Mutations in an antibody Fv designed against a RelE/ParE family toxin

The target is a type II toxin-antitoxin system RelE/ParE family toxin from Chroococcales.

Target sequence: MTYKVRLTAKANKVYSEADPILKKKIAKCLKLLQETPKNYPQIKALKGEFAGKYRFRVGDYRVIYTVDDSQSQVIVLLIEHRNQAYRQ

Starting Fv, numbered sequentially along each chain: VH: EVQLVESGGGLVQPGGSLRLSCAASGFTVRDYEMHWVRQAPGKGLEWVAYIEPGDSAISYADSVKGRFTISADTSKNTAYLQMNSLRAEDTAVYYCARANYYSSPDDPLLEGEYLAYWGQGTLVTVSS VL: DIQMTQSPSSLSASVGDRVTITCRASQSINTALAWYQQKPGKAPKLLIYSASSLQSGVPSRFSGSRSGTDFTLTISSLQPEDFATYYCQQSWNNQWTFGQGTKVEIK

Predicted complex (target, then binder):
Amino acid sequence: MTYKVRLTAKANKVYSEADPILKKKIAKCLKLLQETPKNYPQIKALKGEFAGKYRFRVGDYRVIYTVDDSQSQVIVLLIEHRNQAYRQ
Amino acid sequence: EVQLVESGGGLVQPGGSLRLSCAASGFTVRDYEMHWVRQAPGKGLEWVAYIEPGDSAISYADSVKGRFTISADTSKNTAYLQMNSLRAEDTAVYYCARANYYSSPDDPLLEGEYLAYWGQGTLVTVSS
Amino acid sequence: DIQMTQSPSSLSASVGDRVTITCRASQSINTALAWYQQKPGKAPKLLIYSASSLQSGVPSRFSGSRSGTDFTLTISSLQPEDFATYYCQQSWNNQWTFGQGTKVEIK
Repeated sequence: MTYKVRLTAKANKVYSEADPILKKKIAKCLKLLQETPKNYPQIKALKGEFAGKYRFRVGDYRVIYTVDDSQSQVIVLLIEHRNQAYRQ
Repeated sequence: EVQLVESGGGLVQPGGSLRLSCAASGFTVRDYEMHWVRQAPGKGLEWVAYIEPGDSAISYADSVKGRFTISADTSKNTAYLQMNSLRAEDTAVYYCARANYYSSPDDPLLEGEYLAYWGQGTLVTVSS
Repeated sequence: DIQMTQSPSSLSASVGDRVTITCRASQSINTALAWYQQKPGKAPKLLIYSASSLQSGVPSRFSGSRSGTDFTLTISSLQPEDFATYYCQQSWNNQWTFGQGTKVEIK
């Protein structure tokens, strides 16, 4: 099953402004989310306040997203440094 | 220096409860993935659960899901395993471990994990 | 669930022997495989991570390799302190699993 991956404006701003190395890693993360949005070593399901969301670890950054299986869609909500992540 | 010290093991009857503690020093528990791994007498290693407190990421092995709860108190730099509805097959030495991350040399995006630091374990015996 | 099938379950060997232990994953786990050594009454000790990367402080006689879903731990020349039980472990998904273990005994 292949998923459409979409970014919020906030996530897209971080992605577009990332340095070349980080941007390349995020791009590969987005490709992987198209095919395996729940099953990869850097993917974990979140609990508590963020229940129903997932995170993909990219070094010191976190790609936070939801998966809608009924629409085959992944929405990347946030891309943030781990020191600032989960503050919403 | 990284150190992990488990406590709270002991003898308990089937259906009983115990809370294990893993006191950590030399690092901040909030920033790392903490695991529990158990080993029944004369048997192999079995992964039980992990928590990454900073990410609120938690997972359990199917054999303990619904009965065990992993948690952390970052102010005490301690991880916990609350074990309820204990069964004879839960009899084991319980190890606390800290994971480290690595980047794969063959695929730099692939970031893996391994259990770099282990405590010496605490024995839980579930017997009537 | 990803099953890790480790073989043999035990082996007898002499000091100086070349020892190989294998571990097969039930699905692709890329290189997300670690090897641990455990001596009786002690916690496990990490030897190899990422299938083939040697942990700091581990002797170079230990090595790891991968061919698809088959993983091998090799001890090139067995030493007296290497008599122990060895475990592989996958960290590909959120349900970590260990192999059943291989006991290496004195012949």

All structures and binding effects described here are computed predictions, not experimental measurements.

1. The first candidate mutates N to S at light-chain position 93 of the starting design, which serves as the parent until improved upon. The asparagine only grazes target N39. Binding is expected to be about the same. Serine makes no lasting contact with the target, suggesting that the original contributes little.

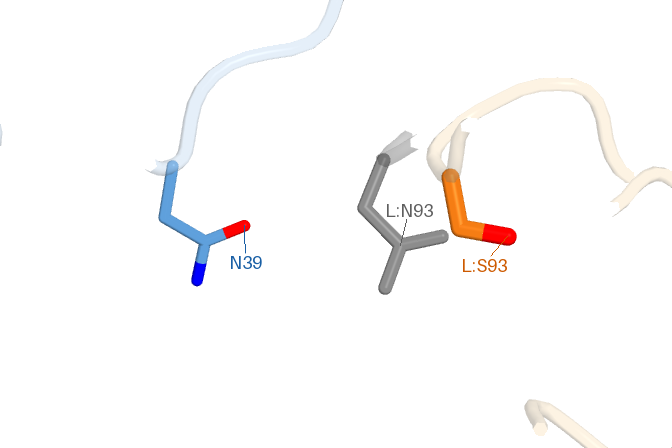
Light-chain N to S at position 93 beside target N39, with the old side chain gray, the new one orange and target residues blue. Only one of the repeated predictions is pictured each time, with dashes for its possible hydrogen bonds; the text follows the consensus of the predictions, so the two can differ.

2. The same light-chain residue, at the fringe of target N39, changes from N to H at position 93. This candidate is expected to bind much like the parent. Histidine also just brushes N39, so the position appears too peripheral for a smaller or larger polar side chain to matter.

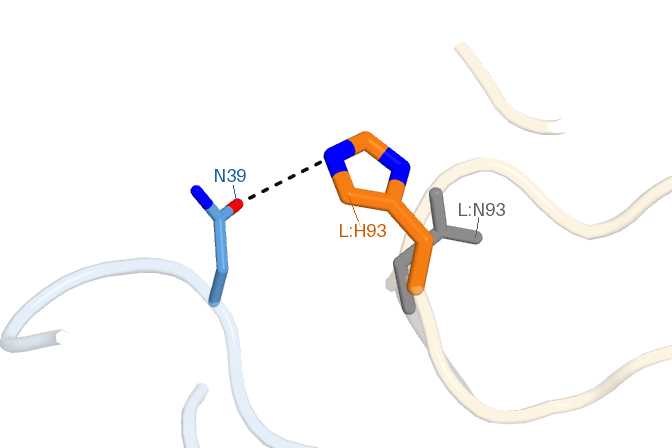
Light-chain N to H at position 93, with target N39.

3. In CDR-H2, heavy-chain D55 forms salt bridges with target R55 and R62, and both hydrogen-bonds to and rests against target Y86. With D to K at position 55, the candidate is expected to be a far weaker binder. No reliable bound arrangement emerges. Reversing the charge beside these arginines probably turns attraction into repulsion.

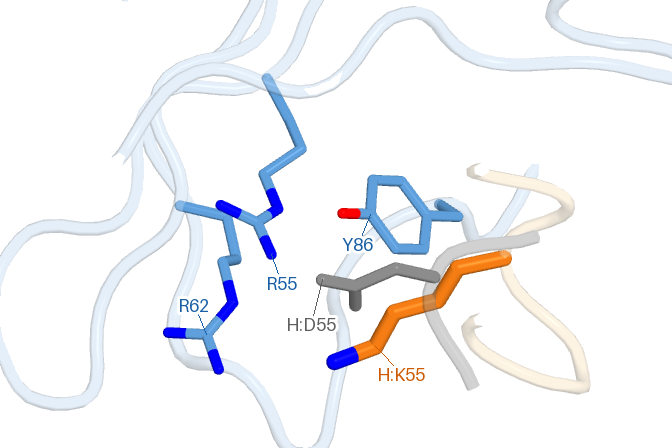
Heavy-chain D to K at position 55, with target R55, R62 and Y86.

4. Next comes S to V at heavy-chain position 56, whose backbone hydrogen-bonds to the backbone of target K47. No appreciable change in binding is expected. Valine keeps the hydrogen bond, and the exchange is probably tolerated because that bond does not involve the side chain.

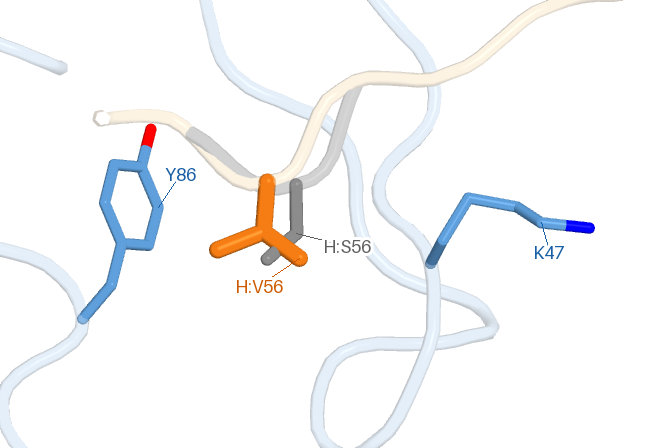
Heavy-chain S to V at position 56, with target K47 and Y86.

5. The mutation D to Y at heavy-chain position 31, in CDR-H1, replaces a residue in marginal contact with target R82. A weaker binder is expected. Its placement on the target is uncertain, and so faint a starting contact does not explain the loss. Removing negative charge near an arginine, or adding a bulky ring, may be responsible.

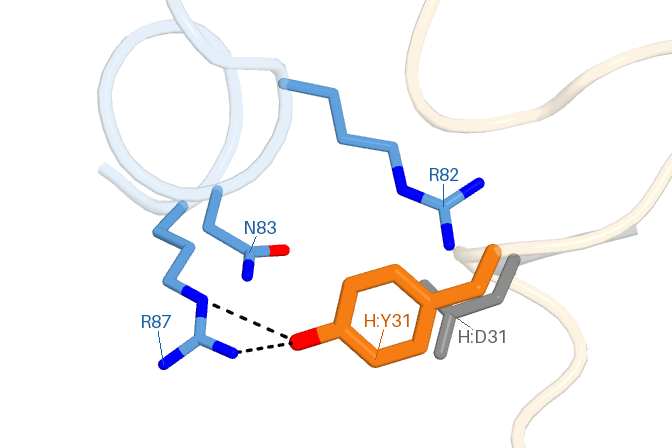
Heavy-chain D to Y at position 31, with target R82, N83 and R87.

6. Heavy-chain D55, the partner of target R55, R62 and Y86, now undergoes D to Q at position 55. The result is expected to be a much weaker binder, and it cannot be placed on the target with confidence. Glutamine can hydrogen-bond but is neutral and longer. Taken with the lysine result, this suggests that the site needs the negative charge itself, beyond mere freedom from repulsion.

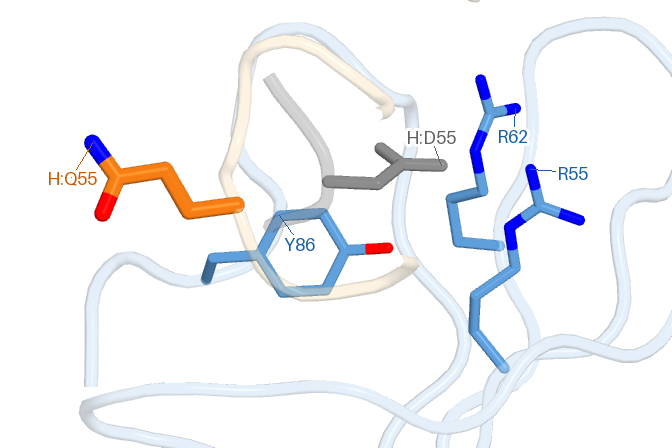
Heavy-chain D to Q at position 55, overlaid on the parent's pose, with target R55, R62 and Y86.

7. In CDR-H3, heavy-chain L109 lies against target K25 and K28, while its backbone hydrogen-bonds to target Q42. Changing L to D at position 109 is expected to make a far weaker binder. The prediction settles on no dependable complex. Although lysines might seem to invite an acid, leucine probably uses their hydrocarbon stems, where a carboxylate would be costly to shield from water.

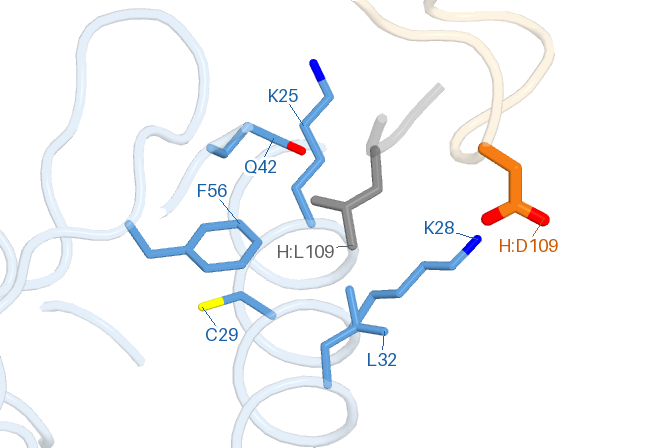
Heavy-chain L to D at position 109, overlaid on the parent's pose, with target K25, K28, C29, L32, Q42 and F56.

8. This candidate carries E to W at heavy-chain position 52, where the glutamate forms salt bridges with target R55 and R62. It is expected to be a much weaker binder. No trustworthy binding geometry is found. Tryptophan removes a charge from the same arginine cluster that heavy-chain D55 serves and may also crowd it, although these effects cannot be separated here.

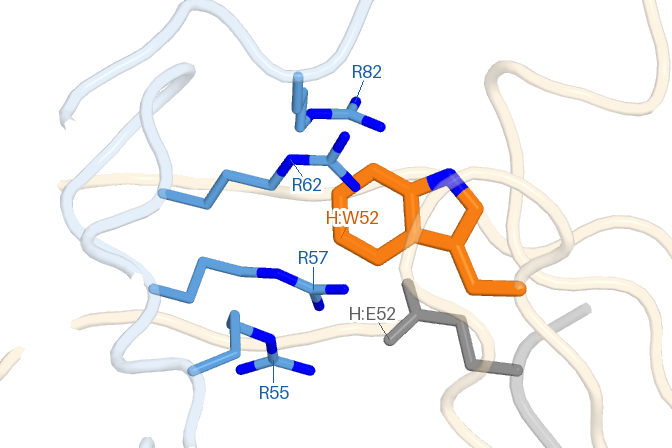
Heavy-chain E to W at position 52, with target R55, R57, R62 and R82.

9. The heavy-chain leucine that leans on target K25 and K28 and bonds through its backbone to Q42 is shortened by L to V at position 109. The expectation is a weaker binder, again without a well-defined complex. The loss is smaller than with aspartate, plausibly because valine stays nonpolar but does not reach as far as leucine.

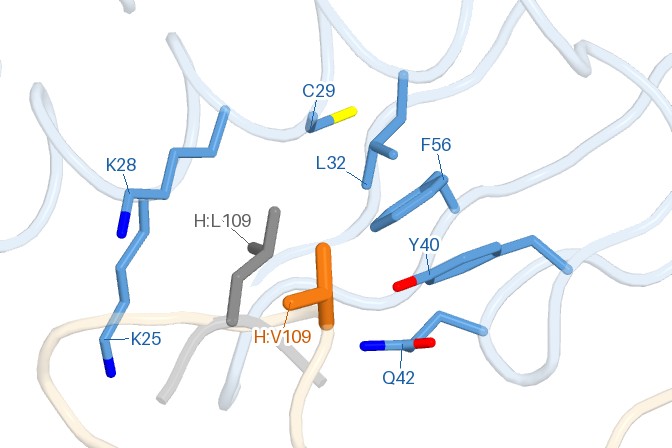
Heavy-chain L to V at position 109, with target K25, K28, C29, L32, Y40, Q42 and F56.

10. Another mutation of this heavy-chain residue, L to H at position 109, introduces a ring where leucine meets target K25, K28 and Q42. The candidate is expected to be a far weaker binder. Its bound orientation remains unresolved. Histidine has bulk, but its polar nitrogens are probably ill suited to a site that favors hydrocarbon.

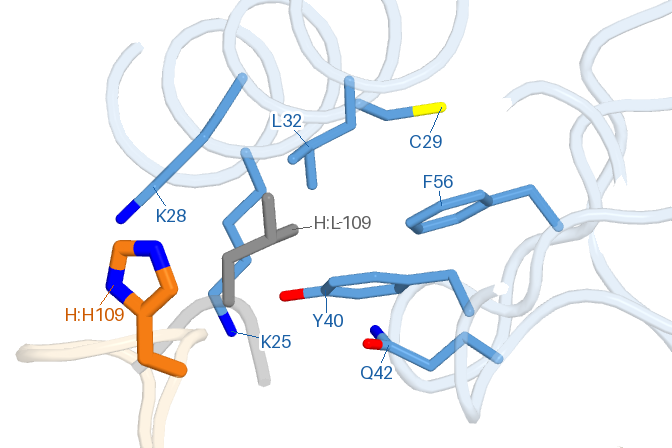
Heavy-chain L to H at position 109, overlaid on the parent's pose, with target K25, K28, C29, L32, Y40, Q42 and F56.

11. Heavy-chain Y50 in CDR-H2 lies against target K44. From Y to R at position 50, a much weaker binder is expected. No credible docked structure results. Arginine likely sacrifices the aromatic surface supporting K44 while setting a positive charge next to that lysine.

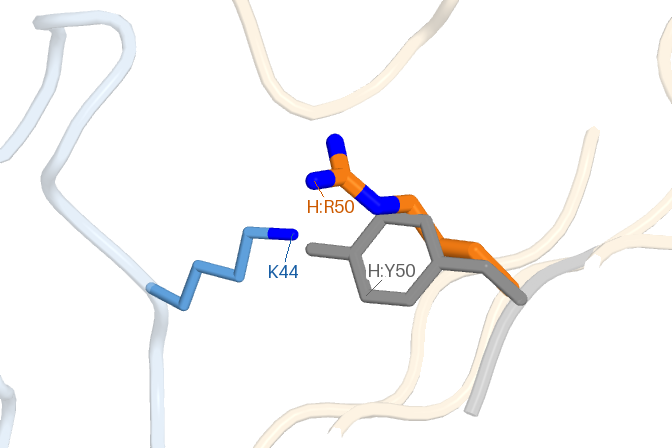
Heavy-chain Y to R at position 50, overlaid on the parent's pose, with target K44.

12. In CDR-L1, A to L at light-chain position 32 enlarges a residue with no persistent target contact. This candidate is expected to be a stronger binder and becomes the parent. Leucine reaches target P41, and covering that nonpolar ring probably accounts for the gain. CDR-H3 contacts also shift: heavy-chain E111 now lies against target R57, while heavy-chain D107 loses its salt bridge to target K28 and heavy-chain L109 its contact with target K25.

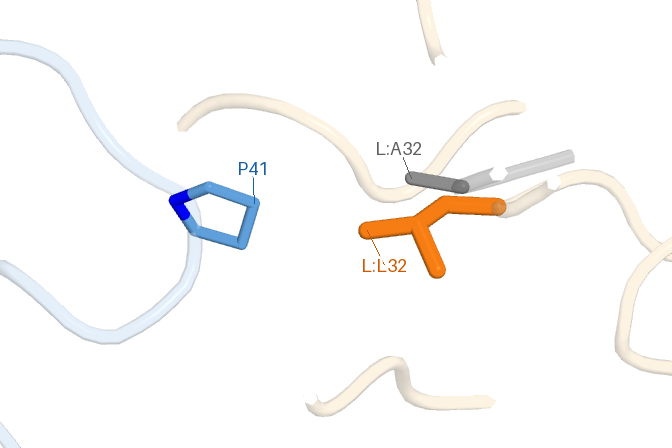
Light-chain A to L at position 32, with target P41.

13. Heavy-chain E113 in CDR-H3, salt-bridged to target K44 in the starting design, only skims it in the current parent. The mutation E to D at position 113 is expected to yield a stronger binder, and it is carried forward. Aspartate forms a salt bridge with target R57, while heavy-chain Y101 gains contact with target G59 and a hydrogen bond to target D60. The shorter side chain appears to position the same charge more usefully and may help seat the loop.

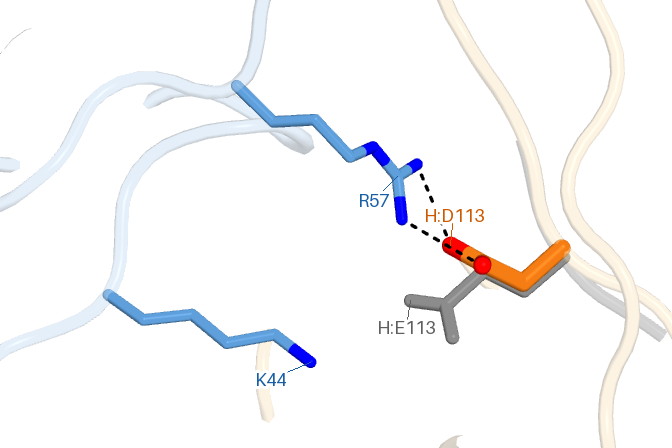
Heavy-chain E to D at position 113, with target K44 and R57.

14. The following candidate has Y to W at heavy-chain position 101, where tyrosine covers target R57 and G59 and hydrogen-bonds to D60. It is expected to be a comparable binder, so the parent is retained. Tryptophan preserves the packing but loses the hydrogen bond. Either that bond matters little or the larger ring compensates for it.

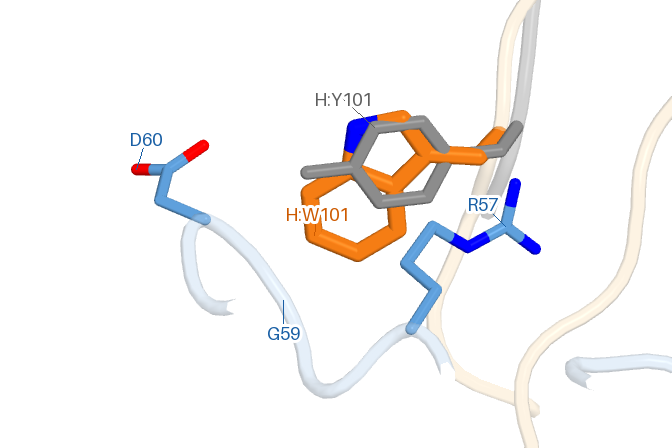
Heavy-chain Y to W at position 101, with target R57, G59 and D60.

15. In the present parent, heavy-chain L109 nestles among target K25, K28, C29, L32 and F56, with its backbone bonded to Q42. With L to F at position 109, the candidate is expected to be a far stronger binder, and it replaces the parent. Phenylalanine keeps these interactions and also reaches target Y40. A large, wholly nonpolar ring probably fills this hydrophobic pocket better, consistent with the poorer showing of short valine, charged aspartate and polar histidine on the earlier parent.

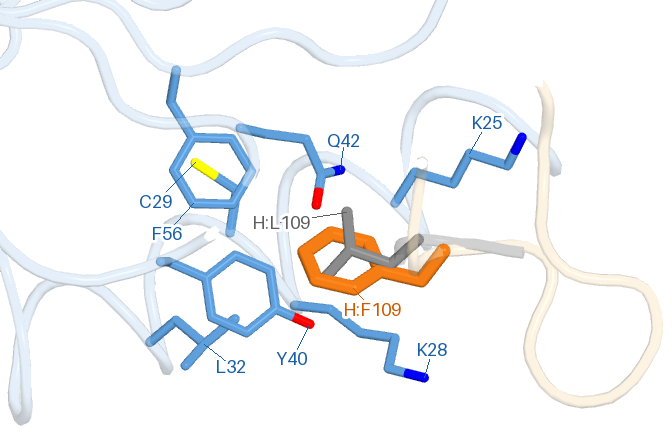
Heavy-chain L to F at position 109, with target K25, K28, C29, L32, Y40, Q42 and F56.

16. The neighboring heavy-chain residue, which rests on target Y40, receives the same exchange, L to F at position 110. Here a weaker binder is expected, and leucine is kept. Phenylalanine still contacts Y40, but heavy-chain Y101 loses its contact with target G59 and its hydrogen bond to D60, and heavy-chain E111 no longer lies against target V58. The extra bulk seems to disturb the loop without finding a new partner.

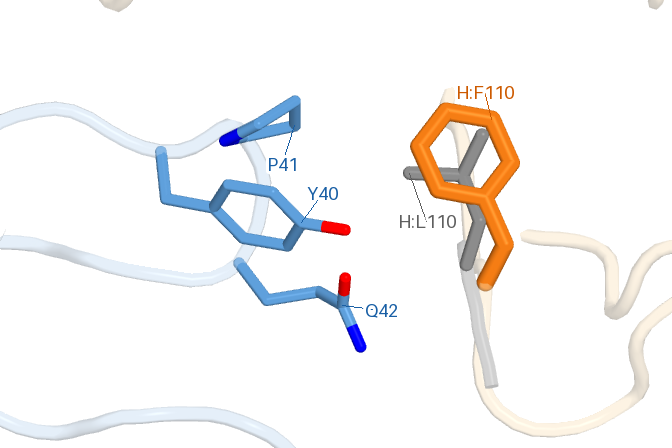
Heavy-chain L to F at position 110, with target Y40, P41 and Q42.

17. In CDR-H1, R to Y at heavy-chain position 30 replaces an arginine that lies against target R87 despite their like charges. Binding is expected to be essentially unchanged, and the parent stands. Tyrosine makes only glancing contact with R87, so relief from repulsion may be offset by lost packing.

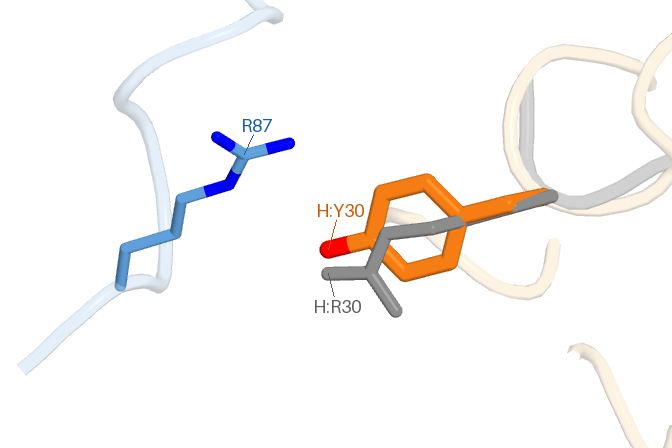
Heavy-chain R to Y at position 30, with target R87.

The best design overall is candidate 15, combining A to L at light-chain position 32 with E to D at position 113 and L to F at position 109 of the heavy chain. It is expected to be a far stronger binder than the starting design, and its interface is predicted with confidence.

Final Fv: VH: EVQLVESGGGLVQPGGSLRLSCAASGFTVRDYEMHWVRQAPGKGLEWVAYIEPGDSAISYADSVKGRFTISADTSKNTAYLQMNSLRAEDTAVYYCARANYYSSPDDPFLEGDYLAYWGQGTLVTVSS VL: DIQMTQSPSSLSASVGDRVTITCRASQSINTLLAWYQQKPGKAPKLLIYSASSLQSGVPSRFSGSRSGTDFTLTISSLQPEDFATYYCQQSWNNQWTFGQGTKVEIK

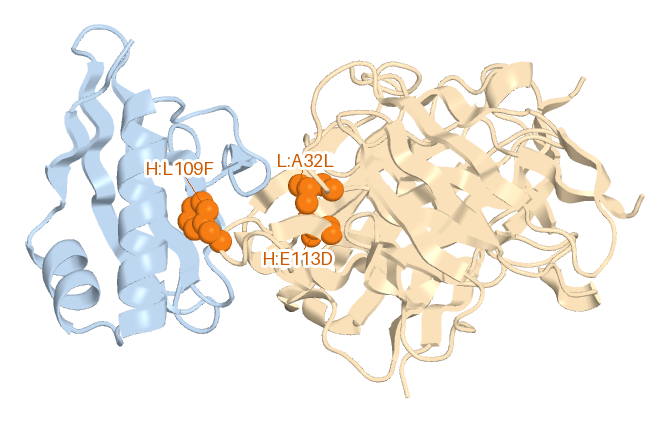
The final complex, with the target pale blue, the binder pale orange and side chains that differ from the start as orange spheres.

Against this target, the predictions favor acidic residues facing its basic surface, together with well-fitted hydrophobic ones. Heavy-chain E52 and D55 should remain acidic for target R55 and R62, and aspartate is preferred to glutamate at heavy-chain position 113, where it joins heavy-chain E111 at target R57. Target K44 is met by the charges of heavy-chain E33 and E52 and the ring of heavy-chain Y50.

The pocket lined by target K25, K28, C29, L32, Y40 and F56 favors a large nonpolar side chain at heavy-chain position 109, with phenylalanine the best tested. Leucine suits both light-chain position 32, over target P41, and heavy-chain position 110, on target Y40. Either tyrosine or tryptophan serves at heavy-chain position 101, while light-chain position 93 and heavy-chain positions 30 and 56 tolerate the substitutions tried. On the heavy chain, the predictions argue against positive charge at 50 or 55, loss of the acids at 31, 52 or 55, small or polar residues at 109, and added bulk at 110.